Mutating a minibinder against a helix-turn-helix transcriptional regulator

The target is a helix-turn-helix transcriptional regulator from Actinomycetes.

Target sequence: MLRAMHAAPGRPWTLASLADTAGVSRSTLADRFVKVVGKPPLTYLKDWRMTLAADLLAESTSTVAAVAHQVGYADAFGFSTAFKRFHGVNPTECRTSCRT

Starting binder: SMYLRNWAKGQVKQLERLVKELKKKLKKAKGKTAEQIKKLIKEAKKFIKEQKKVFKEKGTMSRKEFDAFKKRVEALYDAIAKFA

All structures and effects on binding described here come from computer prediction, and none has been measured.

1. Q: With the starting binder as the parent, what comes of mutating Leu4 to Gln and Gln14 to Val, both in helix 1? A: The pair is expected to reduce affinity greatly. In the parent, Leu4 rests against target Asp55, while Gln14 hydrogen bonds to the backbone of target Val36 and touches Val37. Valine's side chain cannot make that bond, but the mutant cannot be placed reliably on the target, so its contacts are unknown and neither mutation can be singled out. The parent is kept.

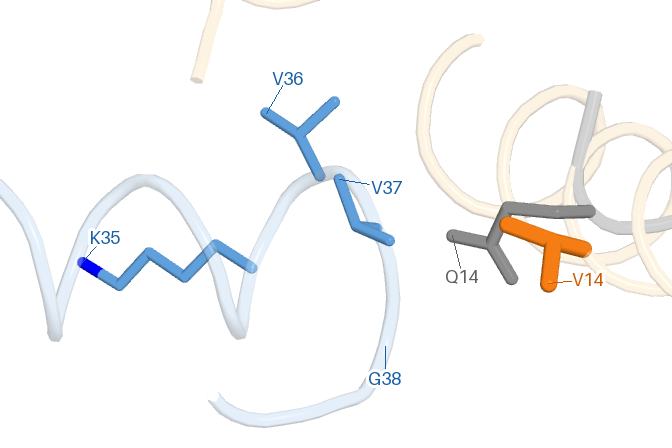
Gln14 to Val beside target Lys35, Val36, Val37 and Gly38, with the old side chain in gray, the new one in orange and target residues in blue. In every panel, a dashed line is a polar contact in that particular model; the text follows the consensus of the predictions, so the two can differ.

2. Q: What does Tyr77 to Phe do in the binder's helix 3? A: It is predicted to be neutral, and Tyr77 stays. Tyrosine lies against a hydrophobic patch formed by target Leu2, Val36 and Val37. Phenylalanine, which lacks the hydroxyl, still meets Leu2 and Val36, suggesting that the hydroxyl and the Val37 contact add little.

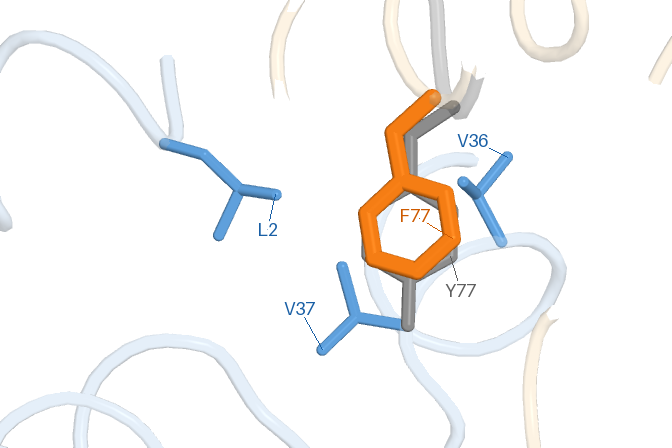
Tyr77 to Phe with target Leu2, Val36 and Val37.

3. Q: How does a design carrying Glu74 to Ser and Tyr77 to Arg fare? A: It is expected to be a weaker binder and is dropped. Glu74, in helix 3, forms a salt bridge with target Arg3 and a hydrogen bond with target His6, whereas serine finds no lasting partner. Arg77 retains only Val36 of the target's hydrophobic patch, and binder Asp78 also loses its salt bridge to Arg3. Lost charge pairing and poorer coverage of the patch are both plausible causes.

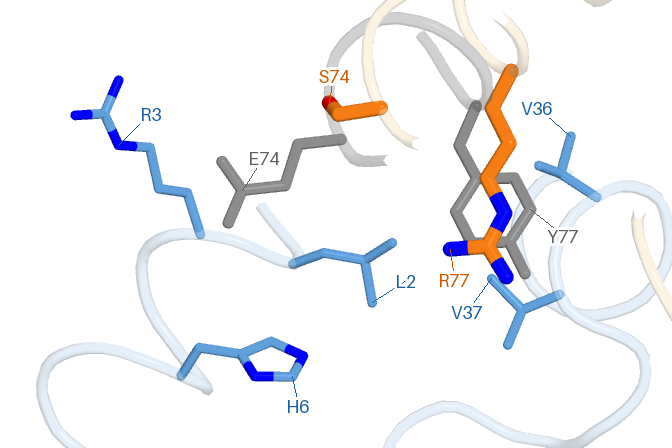
Glu74 to Ser and Tyr77 to Arg with target Leu2, Arg3, His6, Val36 and Val37.

4. Q: What is the effect of Leu4 to His? A: Predicted affinity is about the same, so the parent stands. Histidine sits against target Asp55 as leucine does, while nearby binder Trp7 exchanges target Tyr44 for His6. In this parent, position 4 seems able to accommodate a polar ring.

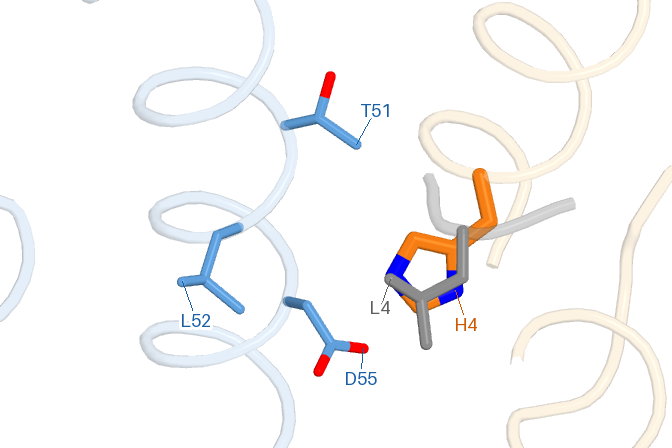
Leu4 to His near target Thr51, Leu52 and Asp55.

5. Q: What happens when Tyr3 to Ala is combined with Glu74 to Asp? A: The combination is predicted to be neutral and is not carried forward. Tyr3, in helix 1, lies against target Ala54, His87, Cys94 and Cys98, while alanine only grazes the surface. Asp74 gives up target Arg3 and His6 for a faint contact with Leu2. These losses do not explain the unchanged result, and one mutation may be offsetting the other.

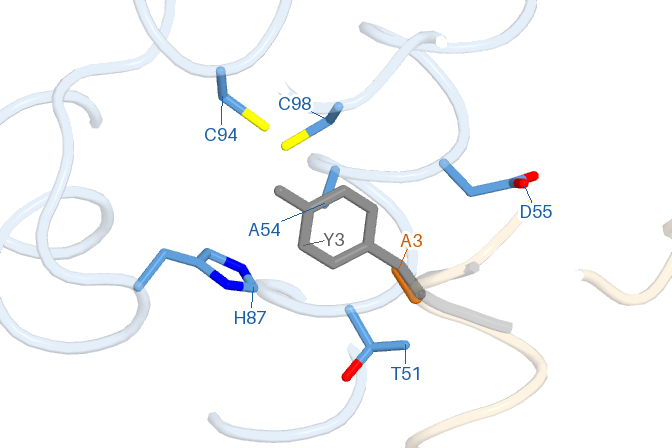
Tyr3 to Ala among target Thr51, Ala54, Asp55, His87, Cys94 and Cys98.

6. Q: How do Trp7 to Phe and Ala84 to Leu act together? A: They are expected to enhance affinity, and this design becomes the parent. In helix 1, the smaller ring of Phe7 keeps tryptophan's contacts with target Tyr44, Trp48 and Thr51 and adds Asp47. Binder Leu4 now reaches target Trp48, although binder Lys70 loses it. At the binder's C-terminus, where alanine only brushes target Val36, Leu84 leans on target Lys35 and makes a backbone hydrogen bond to it. A closer fit at either site could account for the gain.

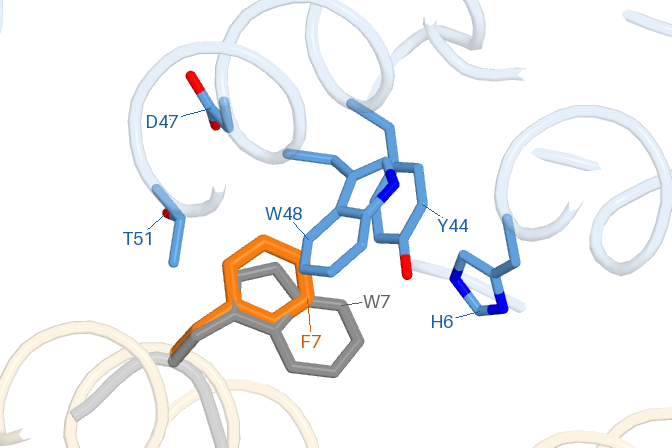
Trp7 to Phe with target His6, Tyr44, Asp47, Trp48 and Thr51.

7. Q: In this parent, what does Tyr77 to Glu do? A: Little change in affinity is expected, and tyrosine is retained. Glutamate touches target Val36 but loses Leu2 and Val37. Elsewhere, target His6 trades binder Glu74 for Phe66, and binder Ser1 gains target Glu59. A charge beside a hydrophobic patch is usually costly, and the contacts do not clearly show why this one is tolerated.

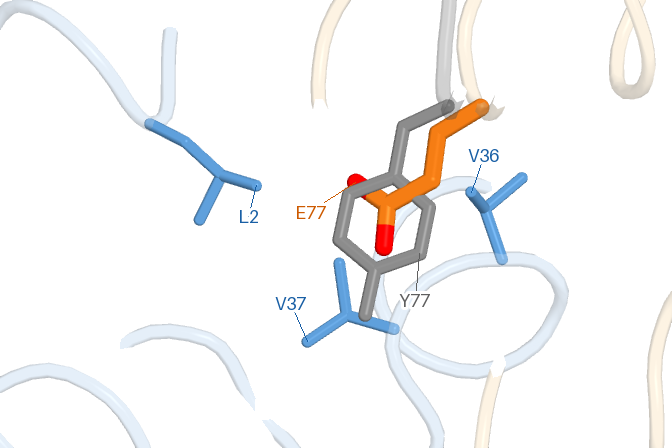
Tyr77 to Glu beside target Leu2, Val36 and Val37.

8. Q: What does Tyr77 to Phe do now that the binder has Phe7 and Leu84? A: It is again predicted to be neutral, and the parent is unchanged. As in design 2, the ring holds target Leu2 and Val36 and lets go of Val37. The backbone hydrogen bond from binder Leu84 to target Lys35 also disappears, hinting that it contributes little.

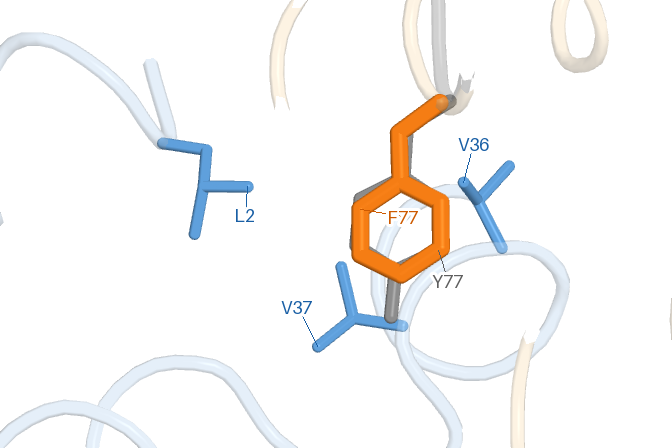
Tyr77 to Phe next to target Leu2, Val36 and Val37.

9. Q: What follows from Ser1 to His together with Glu74 to Trp? A: The pair is predicted to be deleterious and is discarded. At the binder's N-terminus, Ser1 hydrogen bonds to target Asp55 through both backbone and side chain, while histidine keeps only the backbone bond. Trp74 still touches target Arg3 and His6, but without glutamate's salt bridge and hydrogen bond, and binder Asp78 loses its bridge to Arg3 too. The polar losses at either site may be responsible.

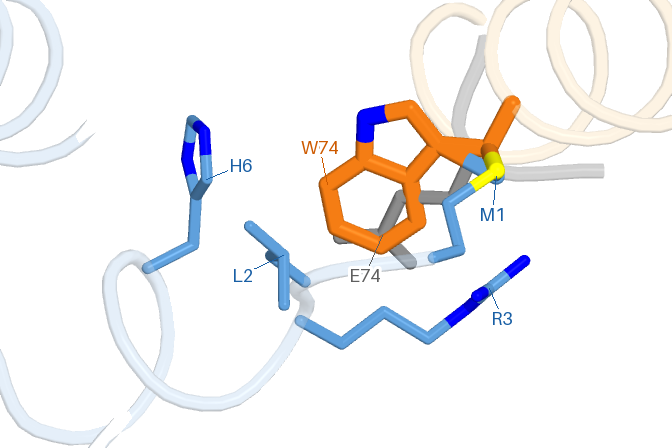
Glu74 to Trp with target Met1, Leu2, Arg3 and His6.

10. Q: How does Lys70 to Met, in helix 3, compare with the parent? A: It is expected to be a stronger binder and becomes the new parent. Both side chains contact target His6, but with methionine, binder Phe7 and Phe66 also reach that histidine. Binder Glu74 releases it, and Asp78 loses its salt bridge to target Arg3. A flexible, uncharged side chain may give His6 a snugger nonpolar setting that outweighs the polar losses.

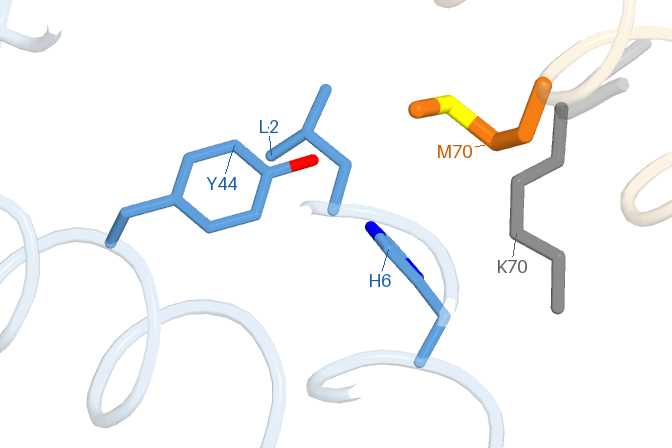
Lys70 to Met near target Leu2, His6 and Tyr44.

11. Q: What is the effect of Arg63 to Leu, earlier in the same helix? A: The mutation is predicted to be neutral, so Arg63 remains. Arginine only skims target His6, Trp48 and Leu52, and leucine only skims Trp48. The position is probably too peripheral here for its charge to matter much.

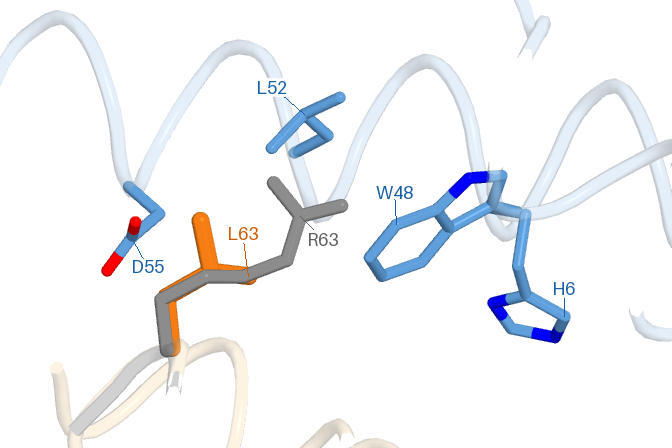
Arg63 to Leu with target His6, Trp48, Leu52 and Asp55.

12. Q: What comes of Met70 to Tyr? A: It is expected to reduce affinity, and Met70 is kept. Tyrosine preserves the contact with target His6, adds Leu2, and hydrogen bonds to His6 and Tyr44, so the contacts alone do not explain the decline. Perhaps fitting a rigid ring or burying its hydroxyl costs more than the new bonds return.

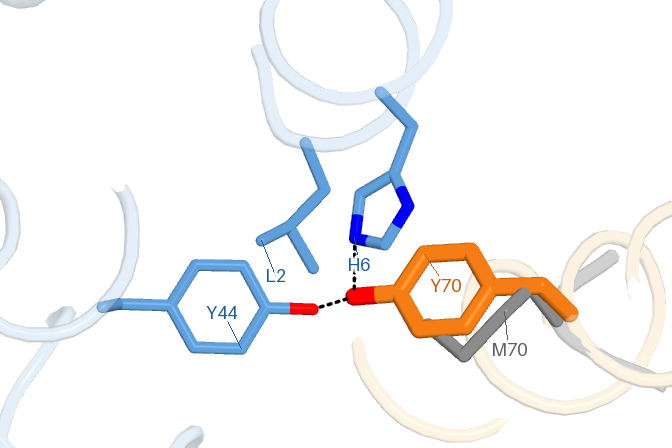
Met70 to Tyr beside target Leu2, His6 and Tyr44.

13. Q: What does Glu74 to Asp do on its own? A: It is predicted to be beneficial and joins the parent. Glutamate contacts target Leu2 and Arg3 and hydrogen bonds to the Arg3 backbone, whereas aspartate keeps just Leu2. Binder Leu84 also eases off target Lys35. No new contact accounts for the gain, though a shorter side chain may hold the same charge near the target's N-terminus with less freedom to lose on binding. Design 5 includes this mutation without a predicted gain, but in another parent and alongside Tyr3 to Ala.

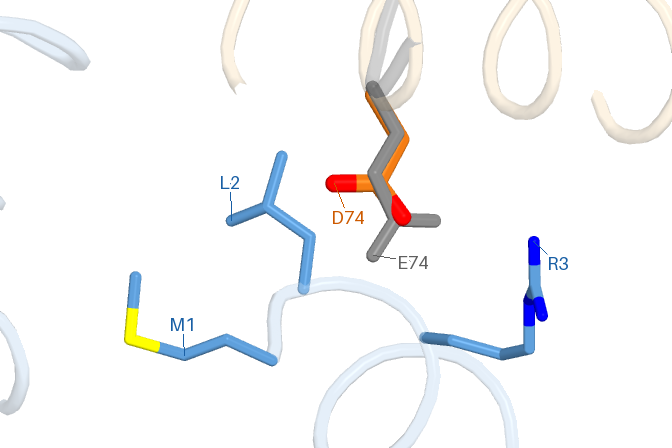
Glu74 to Asp with target Met1, Leu2 and Arg3.

14. Q: How does Ala81 to Gln, near the end of helix 3, affect the design? A: Affinity is expected to stay about level, and Ala81 is retained. Alanine makes only glancing contact with target Val36. Glutamine extends toward target Met1 and Arg32 as well but engages none of them firmly, which probably explains the lack of effect.

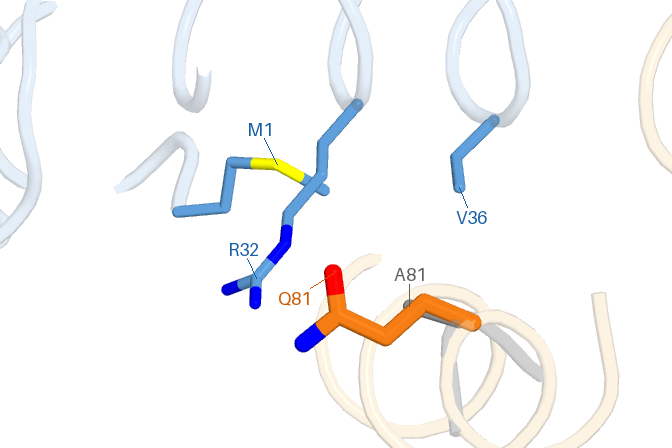
Ala81 to Gln near target Met1, Arg32 and Val36.

15. Q: What does Leu4 to His do in the current parent? A: This design is expected to be a weaker binder, so Leu4 stays. Histidine keeps leucine's contacts with target Trp48 and Asp55 and adds a hydrogen bond to Asp55, which also gains a salt bridge from binder Arg63. However, binder Ser1 loses its backbone hydrogen bond to Asp55 and its close fit against target Asp55 and Glu59. The new bonds may come at the expense of the binder's N-terminal hold, which survives in design 4, where the same mutation is predicted to be neutral.

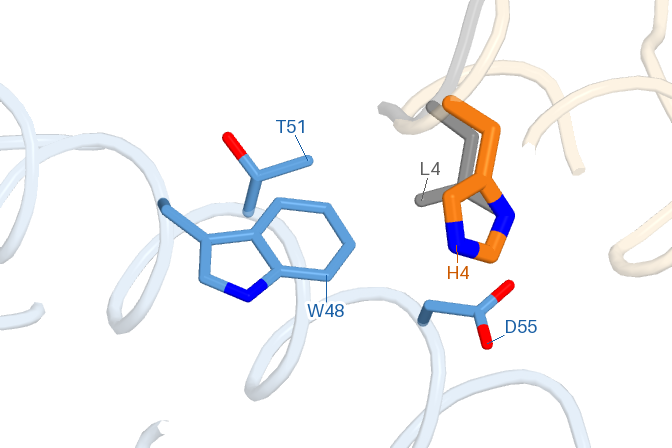
Leu4 to His with target Trp48, Thr51 and Asp55.

16. Q: What results from Phe66 to Leu in helix 3? A: The predicted effect is neutral, and the parent keeps Phe66. Phenylalanine touches target His6 and Trp48, while leucine reaches only Trp48, and binder Phe7 loses target Asp47. A smaller hydrophobic side chain against Trp48 appears sufficient.

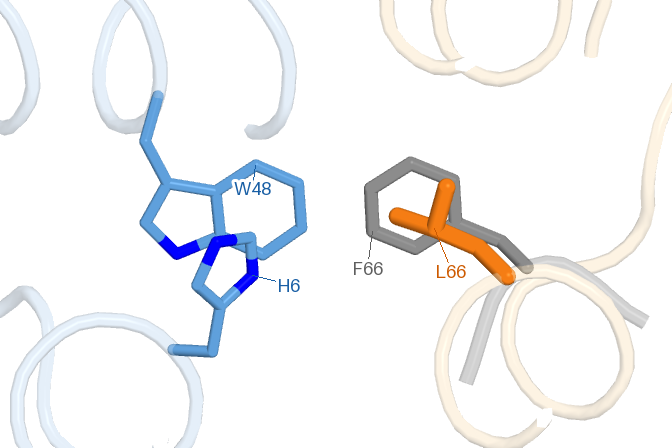
Phe66 to Leu beside target His6 and Trp48.

17. Q: How does a design with Leu18 to Asn and Leu84 to Ile fare? A: The pair is expected to enhance affinity, and both pass into the parent. In helix 1, Leu18 rests on target Val36, whereas asparagine hydrogen bonds to that residue's backbone. Ile84, like the leucine it replaces, only brushes target Lys35, and binder Ile80 now settles against Val36. Pairing an amide with exposed backbone is an attractive explanation, but neither mutation is tested alone.

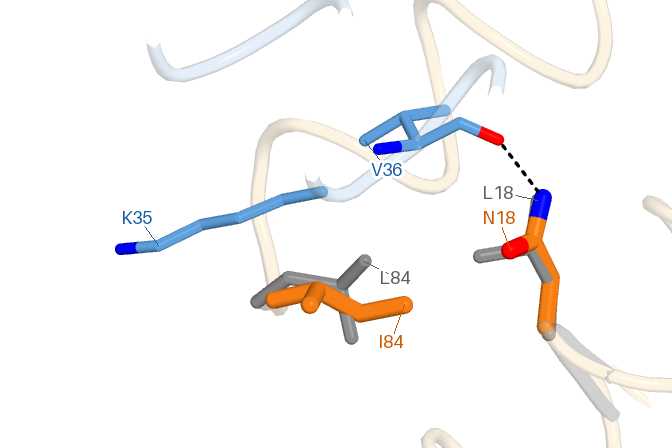
Leu18 to Asn and Leu84 to Ile with target Lys35 and Val36.

18. Q: What is the effect of Tyr77 to Leu? A: It is predicted to be deleterious, and Tyr77 stays. Leucine keeps target Leu2 and Val36 and loses Val37, but so does phenylalanine with no predicted penalty. Nor is a ring essential, given the result with glutamate. Here binder Gln14 and Ile80 also lose their close fit against Val36, while Ala81 meets target Arg32, so the cost may lie in a shift among neighbouring residues.

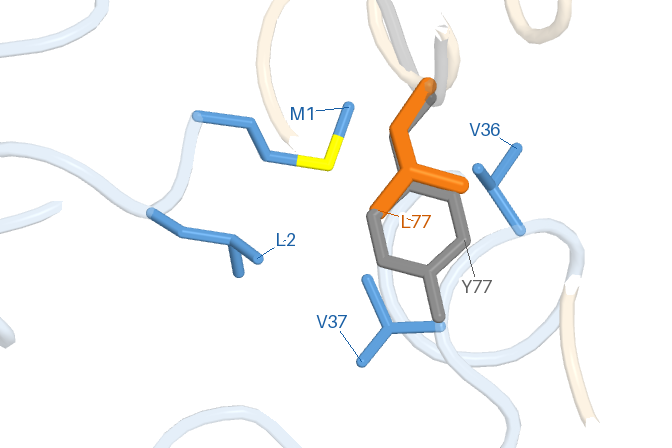
Tyr77 to Leu with target Met1, Leu2, Val36 and Val37.

The best of the series is design 17, which carries Trp7 to Phe, Leu18 to Asn, Lys70 to Met, Glu74 to Asp and Ala84 to Ile. It is expected to be a much stronger binder than the starting design, and its interface is modelled with confidence.

Final binder: SMYLRNFAKGQVKQLERNVKELKKKLKKAKGKTAEQIKKLIKEAKKFIKEQKKVFKEKGTMSRKEFDAFMKRVDALYDAIAKFI

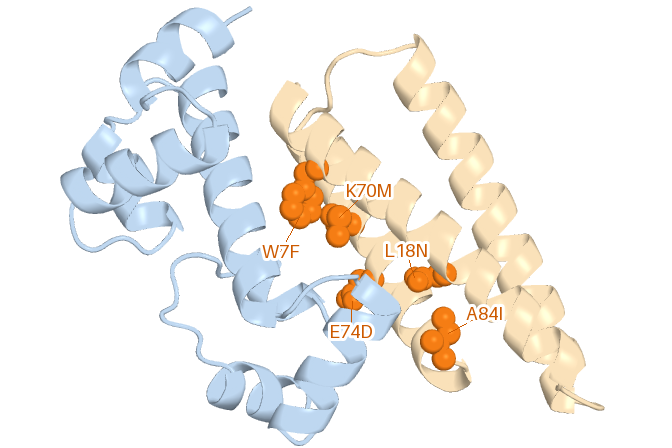
The whole final complex, with the target in pale blue, the binder in pale orange and side chains that differ from the start as orange spheres.

The predictions favor a binder that covers the target's His6, Tyr44 and Trp48 region with nonpolar side chains from helices 1 and 3. These are leucine at position 4, phenylalanine at 7, phenylalanine or leucine at 66, and methionine rather than lysine at 70. Beside them, a small Ser1 hydrogen bonds to target Asp55. Binder Tyr3 covers target Ala54, His87, Cys94 and Cys98, although its own contribution is never isolated.

Across the rest of the interface, they favor compact polar groups facing the target's backbone. In the final model, binder Gln14 and Asn18 hydrogen bond to the backbone of target Val36, binder Asp74 to that of Met1 and Leu2, and binder Asp78 to that of Met1. Tyrosine or phenylalanine suits position 77, against target Leu2 and Val36, with binder Ile80 alongside. Binder positions 63, 81 and 84 lie at the fringe.

The single mutations that the predictions disfavor are tyrosine at 70, leucine at 77, and histidine at 4 where it loosens Ser1. The disfavored pairs are Gln4 with Val14 above all, then Ser74 with Arg77, and His1 with Trp74. Added hydrogen bonds do not guarantee higher predicted affinity, so each mutation is best judged together with what happens to its neighbours in that particular parent.